Tuning an antibody Fv against a Mycolicibacterium DUF1330 protein

The starting design is an antibody Fv whose heavy chain (HC) and light chain (LC) straddle a helical stretch and a neighbouring strand of its target, a DUF1330 domain-containing protein from Mycolicibacterium. All structures and effects on binding here are computed estimates, not measurements.

Target sequence: MNGERPDLEALSRLPADRPVVMVNLMKFTAQGRDGYQRYVDEATPHLKRIGARVRYAGDRRESVLGSDVWWDAIMVVEYPSPQAFIDMVTDPGYRDAHRLRNDALERHELIATTAWS

Starting design: VH: EVQLQESGPSLVKPSQTLSLTCSVTGDSINNNFWSWIRKFPGNKLEYMGYIGLFDSTYYHPSLKSRISITRDTSKNQHYLQLSSVTTEDTATYYCANEHFEYWGEGTLVTVSA VL: DIVLTQSPATLSVTPGDSVSLSCRASQSVRNPLHWYQQKSHESPRLLIKYASTSESGIPSRFSGSGSGTDFTLSINSVETEDFGMYFCQQSNPHSDTFGGGTKLEIK

A model of the two together, with the target as the first chain:
């Protein structure tokens, strides 16, 4: 499995006692939407365990302003802390979910953000 | 603020299907997972299952052949169906949001001949 | 499944007493242990999440501690509104379970 691993050092530089909101930008393989459904089925129990909350998920439709974009879909997930995300992705029980996600995506980016407040 | 409200019949006969509705206001049910929990006489709580993103579901193994959780996002409602009920299914049924910060008021369902 | 055993089953106290409620897991849980209060004719109310983090709006007299298999909910100086049922709950992937509850009642 040749998927990229999250940069855990980058996450350690975020405020440890505040939520982090992960922006997922995703381009699916030709068969990837069915594979992504299986990822969601496997991942949801882990999101529940660590306290994550899906804030938005949607398909790219129209580019209203700006350059062409490469991604097909966006998913915005809030984690109660950077450590909660790290705990999920380093849990051996998450390994099948990680594989399913990587197999479904041709290209993806995962960007950590914090709320403007 | 998120609010949840259960509705449905309070009396169901054995062998019938129990059907309940959870109506949600203050949040969209599209994006997260929404749970059903029941409380038996004697104060025992049982987690029944959830429905979430892309209609992903989980069902407790003891209920797996009899339970269905579905949703209608246009009505912002999710539904519990439990088939082939017996008197042992008599309980107060609750719906709750993803991390159980908000619960419905609960509805008592009695299974009786 | 992970079995959560709560003790004592009933705890009779006078307002002003400080108490501790126990929740024991049949195997180690990795932090997703939560505590709920349920008063008569009310829905459960989340008090403590992830063993020790208070939910917003919960009085400071409630606190949680513990890890692994042994968890405690502490109520410092019980008030009359605190009487009712208390449940622990764990949320591992594919294994959500509740404890049997502790009834906190007036002596």
């Amino acid at each position: 499995m040749n998927g990229e691993r999250p940069d855990l050092e980058a996450l350690s530089r975020l405020p440890a006692d505040r939520p982090v909101v992960m922006v997922n930008l995703m381009k699916f393989t030709a068969q990837g939407r069915d594979g992504y459904q299986r990822y969601v089925d496997e991942a949801t129990p882990h999101l529940k365990r660590i306290g994550a909350r899906v804030r938005y998920a949607g398909d790219r439709r129209e580019s209203v302003l700006g350059s062409d974009v490469w991604w097909d879909a966006i998913m915005v997930v809030e984690y109660p802390s950077p450590q909660a995300f790290i705990d999920m992705v380093t849990d051996p029980g998450y390994r099948d979910a990680h594989r399913l996600r990587n197999d479904a995506l041709e290209r993806h980016e995962l960007i950590a953000t914090t709320a403007w407040s | 603020e998120v609010q949840l409200q259960e509705s449905g019949p309070s009396l169901v006969k054995p062998s019938q299907t129990l059907s309940l509705t959870c109506s949600v206001t203050g949040d969209s049910i599209n994006n997260n997972f929404w749970s059903w929990i029941r409380k038996f006489p004697g104060n025992k709580l049982e987690y029944m299952g959830y429905i979430g993103l892309f209609d992903s579901t989980y069902y407790h193994p003891s209920l797996k052949s009899r339970i269905s959780i579905t949703r209608d996002t246009s009505k912002n409602q999710h539904y519990l169906q439990l088939s082939s009920v017996t008197t042992e299914d008599t309980a107060t049924y609750y719906c709750a949001n993803e991390h159980f910060e908000y619960w419905g008021e609960g509805t008592l369902v009695t299974v009786s001949a | 499944d992970i079995v959560l055993t709560q003790s004592p089953a009933t705890l009779s106290v006078t307002p002003g007493d400080s108490v501790s409620l126990s929740c024991r897991a049949s195997q180690s849980v990795r932090n997703p242990l939560h505590w709920y209060q349920q008063k008569s004719h009310e829905s459960p109310r989340l008090l403590i999440k992830y063993a020790s983090t208070s939910e917003s709006g919960i009085p400071s007299r409630f606190s949680g501690s513990g890890s692994g298999t042994d968890f405690t909910l502490s109520i410092n100086s019980v008030e009359t509104e605190d009487f009712g049922m208390y449940f622990c709950q764990q949320s591992n992937p594919h294994s959500d379970t509740f404890g049997g509850g502790t009834k906190l009642e007036i002596k």

Numbering is sequential along each chain; binder residues carry HC or LC, and the others belong to the target. HC F54, HC S56, HC Y50 and HC F33 line the helical face from Y36 to K48, while HC N31 and HC N32 hydrogen-bond to the strand backbone. HC E98 and HC E101 form salt bridges with R53, and LC D96 with K48. Each trial is compared with the working design, the best so far.

Q: What does HC F54I/LC P32R/LC S91R do to binding?

A: It is predicted to impair binding greatly. HC F54 lies against Y36, Q37 and V40, LC P32 against R49, and LC S91 near K48 and R49. The variant cannot be placed reliably, but two new arginines beside that positive pair plausibly bring repulsion.

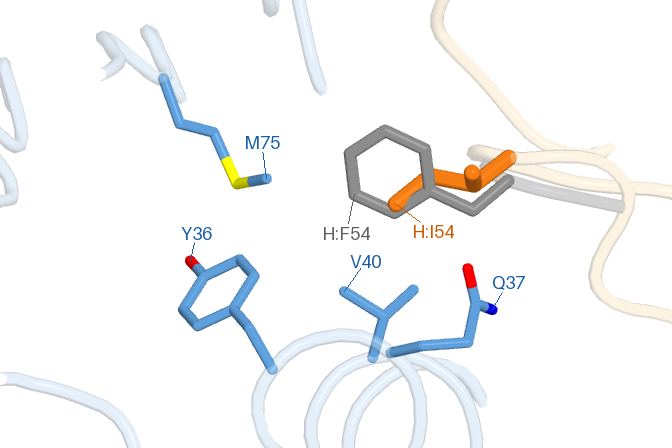
HC F54I beside Y36, Q37 and V40, with the old side chain gray, the new one orange and target residues blue. Throughout, dashed lines are the polar contacts of just the one model drawn; the text follows the consensus of the predictions, so the two can differ.

Q: Is HC F54M/LC S91W/LC P93T deleterious to binding?

A: Yes, it is predicted to be. Methionine keeps the phenylalanine's contacts, and tryptophan presses against K48 and R49. However, LC T93 lacks the proline's contact with R49, LC Y50 leaves I50, and LC H94 leaves P45. The bulky tryptophan may be displacing its neighbours.

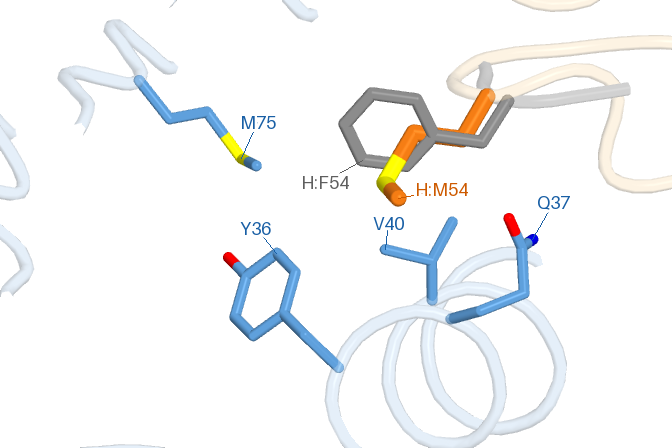
HC F54M beside Y36, Q37 and V40.

Q: How does LC R30P/LC S91E change affinity?

A: It probably lowers the predicted affinity. Glutamate gains a salt bridge to K48, while proline gives up a faint contact with target D91. HC L53 shifts from A57 to V54, and HC E98 stops resting against R53. An extra charge pair does not guarantee a better interface.

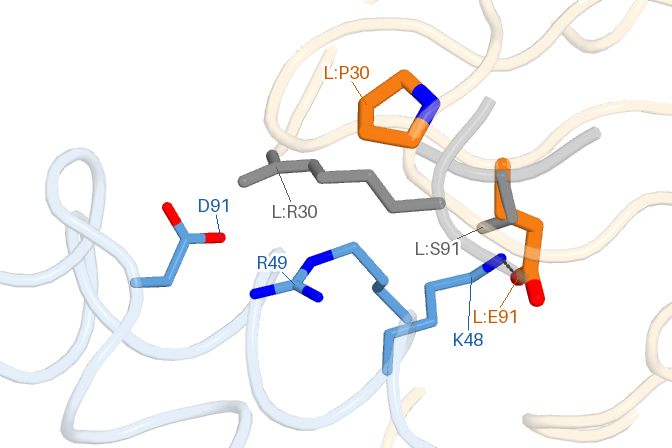
LC S91E and LC R30P with K48, R49 and target D91.

Q: What effect does HC S56E/HC E101R have on binding?

A: Modelled binding is far weaker, and no dependable pose emerges. HC S56 hydrogen-bonds to D41 and HC E101 pairs with R53, so each mutation probably swaps an attraction for a clash of like charges.

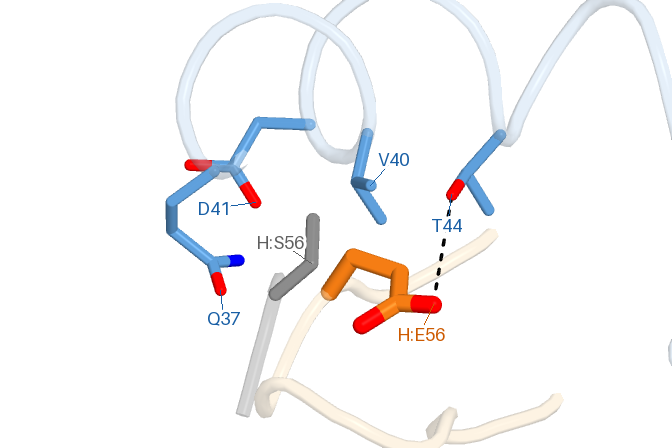
HC S56E beside Q37, D41 and T44.

Q: Does HC E98G/LC Y50R/LC P93F harm binding?

A: Yes, the prediction is worse. Glycine forfeits the salt bridge to R53, though its backbone bonds to K48. Arginine abandons the tyrosine's contacts with I50 and G51 for P80, and phenylalanine loses the proline's hold on P45, H46 and R49. Any of these losses could contribute.

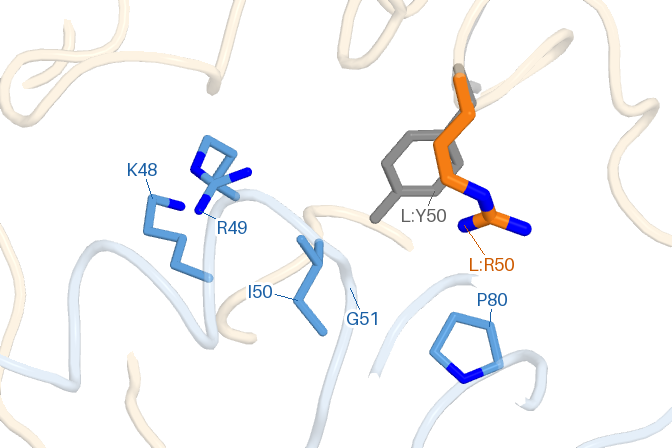
LC Y50R with I50, G51 and P80.

Q: How does HC F33L/HC F100M/LC Y50H affect affinity?

A: Predicted affinity hardly changes, so the working design stays. Leucine keeps K48 but loses T44, HC M100 only grazes K48 as before, and histidine keeps I50 without the hydrogen bond to G51. HC N32 also releases V54. These losses appear tolerable.

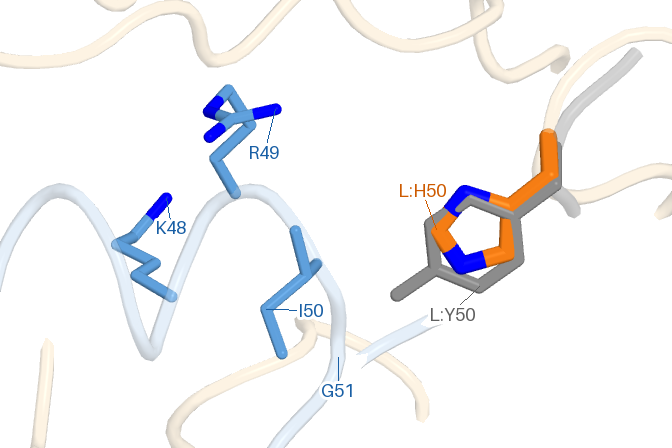
LC Y50H beside I50 and G51.

Q: What does HC F33W/HC L53G/HC E101Y do to binding?

A: It sharply impairs predicted binding, leaving the pose uncertain. Tryptophan enlarges the ring facing T44 and K48, glycine removes the side chain touching A57 and M75, and tyrosine cannot form the salt bridge to R53. The lost packing and charge are plausible causes, but none is tested alone.

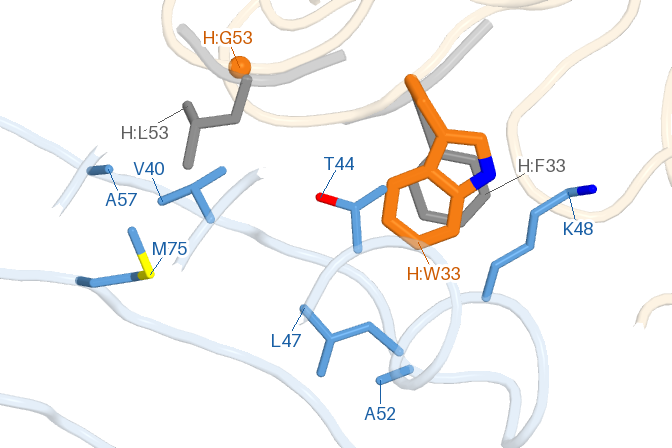
HC F33W and HC L53G with T44, K48, A57 and M75.

Q: Is HC N31V/HC F54M/LC P93D deleterious?

A: No, it is predicted to be advantageous, and all three mutations enter the working design. Valine gives up a hydrogen bond to the R55 backbone and nestles against V54, Y56 and A57, a nonpolar patch that may suit it better. Methionine again preserves the contacts with Y36, Q37 and V40, while HC L53 moves from A57 to V40. Aspartate makes no lasting contact, though its charge may complement nearby K48 and R49. The credit cannot be divided among them.

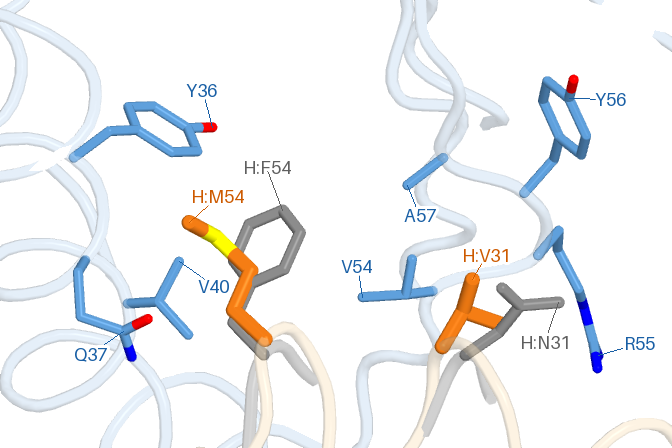
HC F54M and HC N31V with Y36, Q37, V40, V54, Y56 and A57.

Q: How does LC Y50L/LC S91G/LC N92Q change affinity?

A: It leaves computed affinity about the same and is not kept. Leucine loses the tyrosine's contact with I50 and its bonds to the R49 and G51 backbone, while the other two residues merely brush R49. New contacts of HC S56 with D41 and HC H99 with A52 may compensate.

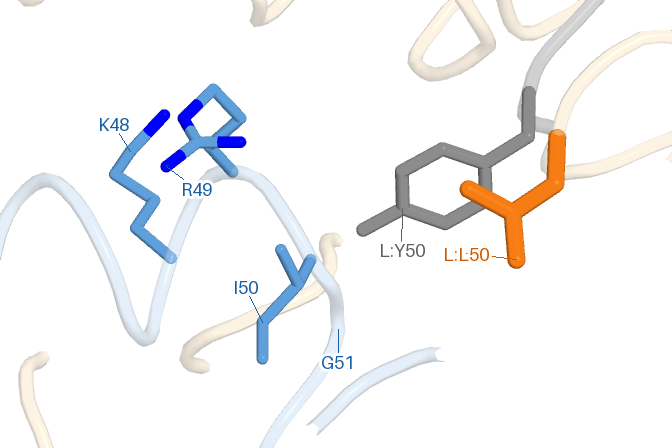
LC Y50L beside R49, I50 and G51.

Q: What effect does HC F33A/HC Y50T/LC D96E have on binding?

A: It weakens predicted binding. Glutamate preserves the salt bridge to K48, but alanine and threonine fall short of the helix, where the two rings covered T44 and K48. HC E98 also loses its bridge to R53. Removing both rings probably leaves the helix poorly supported.

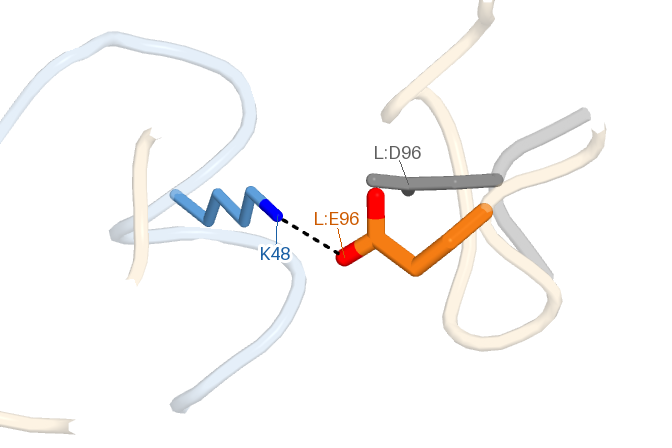
LC D96E beside K48.

Q: Is HC L53F/LC N92Y bad for binding?

A: No, it is predicted to be neutral, and the working design stands. Phenylalanine keeps V40 and M75 and adds A57, which HC V31 loses. Tyrosine leans against R49. There seems to be room for rings here, with no net reward.

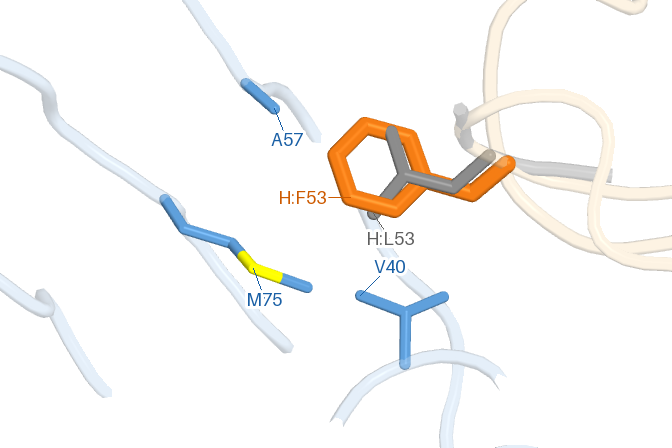
HC L53F with V40, A57 and M75.

Q: How does HC N30A/HC N32G/LC R30S affect affinity?

A: Modelled affinity is essentially unchanged, and nothing is carried forward. HC position 30 stays clear of the target, and glycine drops the hydrogen bond to the V54 backbone. Serine removes both a salt bridge to target D91 and a like-charge approach to R49, effects that may cancel.

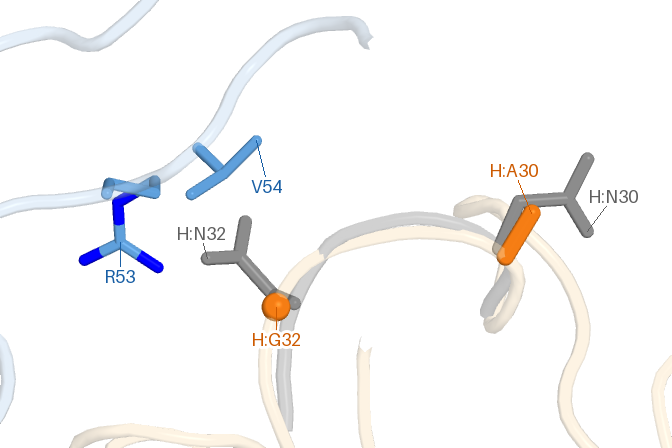
HC N32G and HC N30A near R53 and V54.

Q: What does HC N32S/HC N97A do to binding?

A: It is expected to impair binding. Serine loses the bond to V54, alanine loses a faint contact with R53, and HC V31 slips off V54 and A57. Since glycine was tolerated at HC position 32, the missing bond is an unlikely explanation by itself; the displaced valine or the change at HC position 97 may matter more.

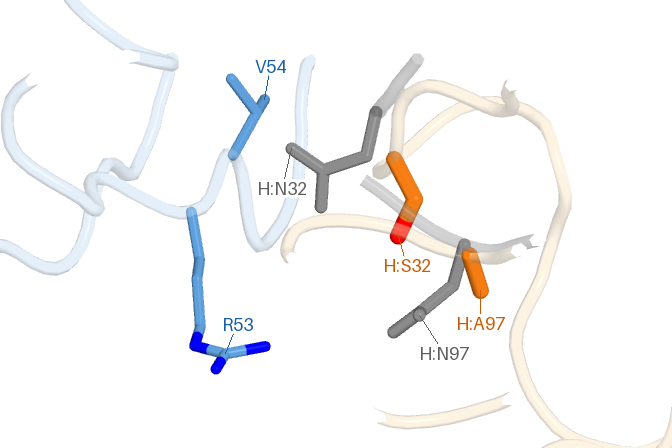
HC N32S and HC N97A near R53 and V54.

Q: Is HC E98R/LC Y50V/LC D93W deleterious?

A: Yes, severely so in the prediction, which finds no trustworthy pose. Valine replaces the ring beside I50, and tryptophan replaces an aspartate with no stable contact. The likeliest cause is arginine facing R53 where glutamate made a salt bridge, especially as other replacements of LC Y50 were tolerated.

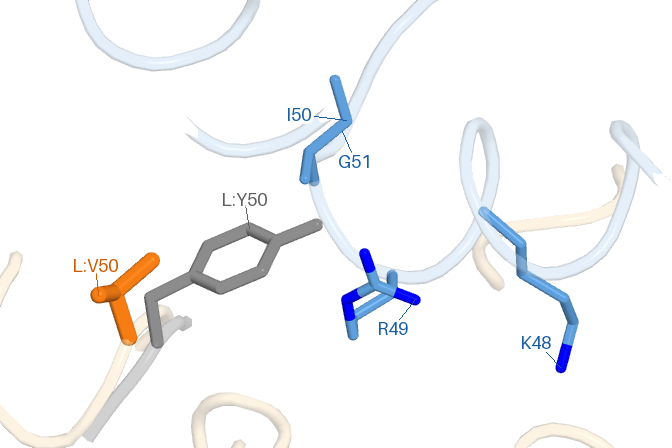
LC Y50V laid onto the working design's pose, beside R49, I50 and G51.

Q: How does HC F33W/HC G52N change affinity?

A: It raises predicted affinity, and both mutations join the working design. Tryptophan retains T44 and K48 and extends to L47. Asparagine hydrogen-bonds to D41 and T44, where glycine offered no side chain. These gains apparently outweigh HC V31 leaving A57 and HC L53 leaving M75. The earlier setback involving HC F33W therefore probably arose from its companion mutations.

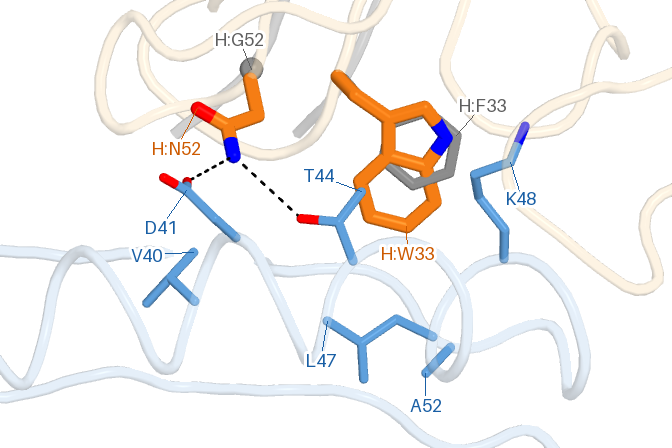
HC F33W and HC G52N with D41, T44, L47 and K48.

Q: What effect does HC Y50V/HC M54S have on binding?

A: Predicted binding is much weaker. Valine cannot match the tyrosine's reach to T44 and K48. Serine keeps Q37 and gains a hydrogen bond to D41, but uncovers Y36 and V40. One polar bond seems a poor exchange for so much packing.

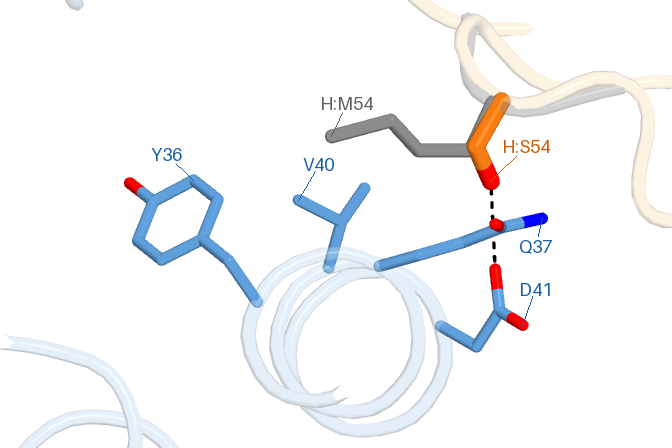
HC M54S with Y36, Q37, V40 and D41.

Q: Does LC Y50G/LC S91T harm binding?

A: No, it is neutral in the model and is not adopted. Glycine erases the tyrosine's contacts from K48 to G51, while threonine skims K48 and R49 as serine did. Despite its many contacts, LC Y50 appears to contribute little.

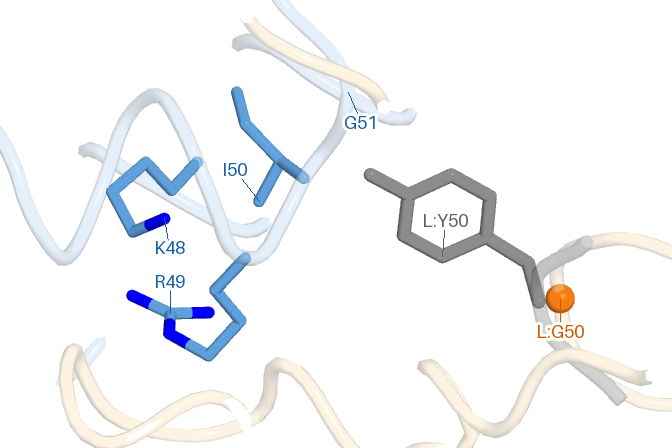
LC Y50G beside K48, R49, I50 and G51.

Q: How does HC L53I/HC S56H/LC S91P affect affinity?

A: It probably lowers computed affinity. Isoleucine holds V40 only loosely, histidine keeps the hydrogen bond to D41 but not to Q37, and proline sits against K48 and R49. HC N52 loses its bond to T44, and HC M54 its backbone bond to Q37, suggesting that histidine crowds this polar network.

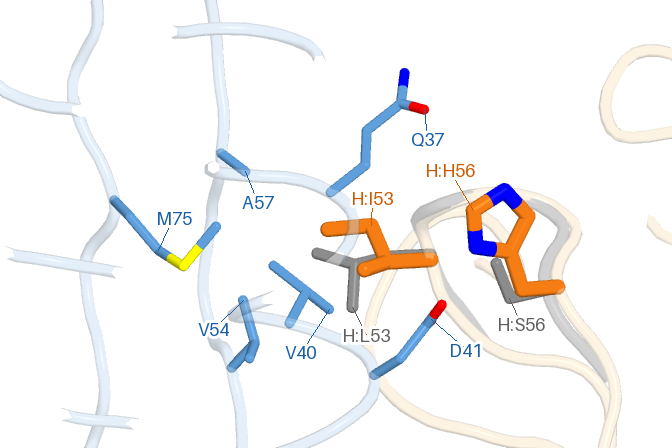
HC L53I and HC S56H with Q37, V40, D41 and M75.

The best design overall carries HC N31V/HC F33W/HC G52N/HC F54M/LC P93D. It has a confidently modelled interface and is predicted to bind far better than the start.

Final design: VH: EVQLQESGPSLVKPSQTLSLTCSVTGDSINVNWWSWIRKFPGNKLEYMGYINLMDSTYYHPSLKSRISITRDTSKNQHYLQLSSVTTEDTATYYCANEHFEYWGEGTLVTVSA VL: DIVLTQSPATLSVTPGDSVSLSCRASQSVRNPLHWYQQKSHESPRLLIKYASTSESGIPSRFSGSGSGTDFTLSINSVETEDFGMYFCQQSNDHSDTFGGGTKLEIK

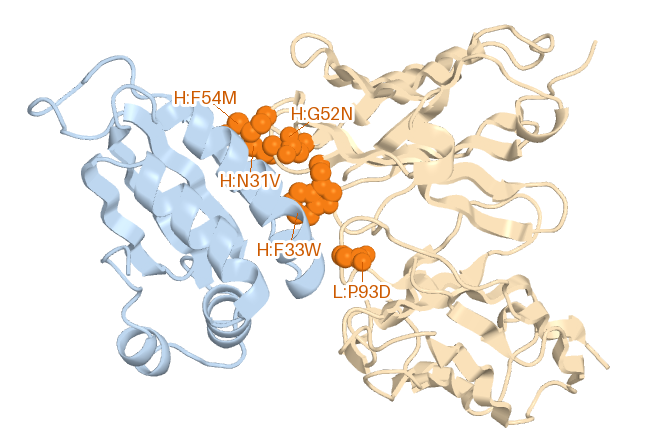
The final complex, with the target pale blue, the binder pale orange and side chains that differ from the start as orange spheres.

What does this target want from a binder? Because every trial combines mutations, the lessons for single positions are inferences. The predictions favor large side chains along the helical face: HC W33 and HC Y50 over T44, L47 and K48, and methionine or phenylalanine at HC position 54 against Y36, Q37 and V40. Between them, they favor compact, neutral hydrogen-bonding residues, HC N52 and HC S56, for Q37, D41 and T44. Nonpolar HC V31 suits V54 and Y56, and leucine or phenylalanine at HC position 53 suits V40.

The predictions also favor keeping acids at HC E98 and HC E101 opposite R53, and at LC D96 opposite K48. LC Y50 and LC N92 are more forgiving, and LC position 91 fares best as serine, glycine or threonine. The changes to avoid are new positive charges facing K48, R49 or R53, an acid facing D41, and stripping the large side chains from the helical face.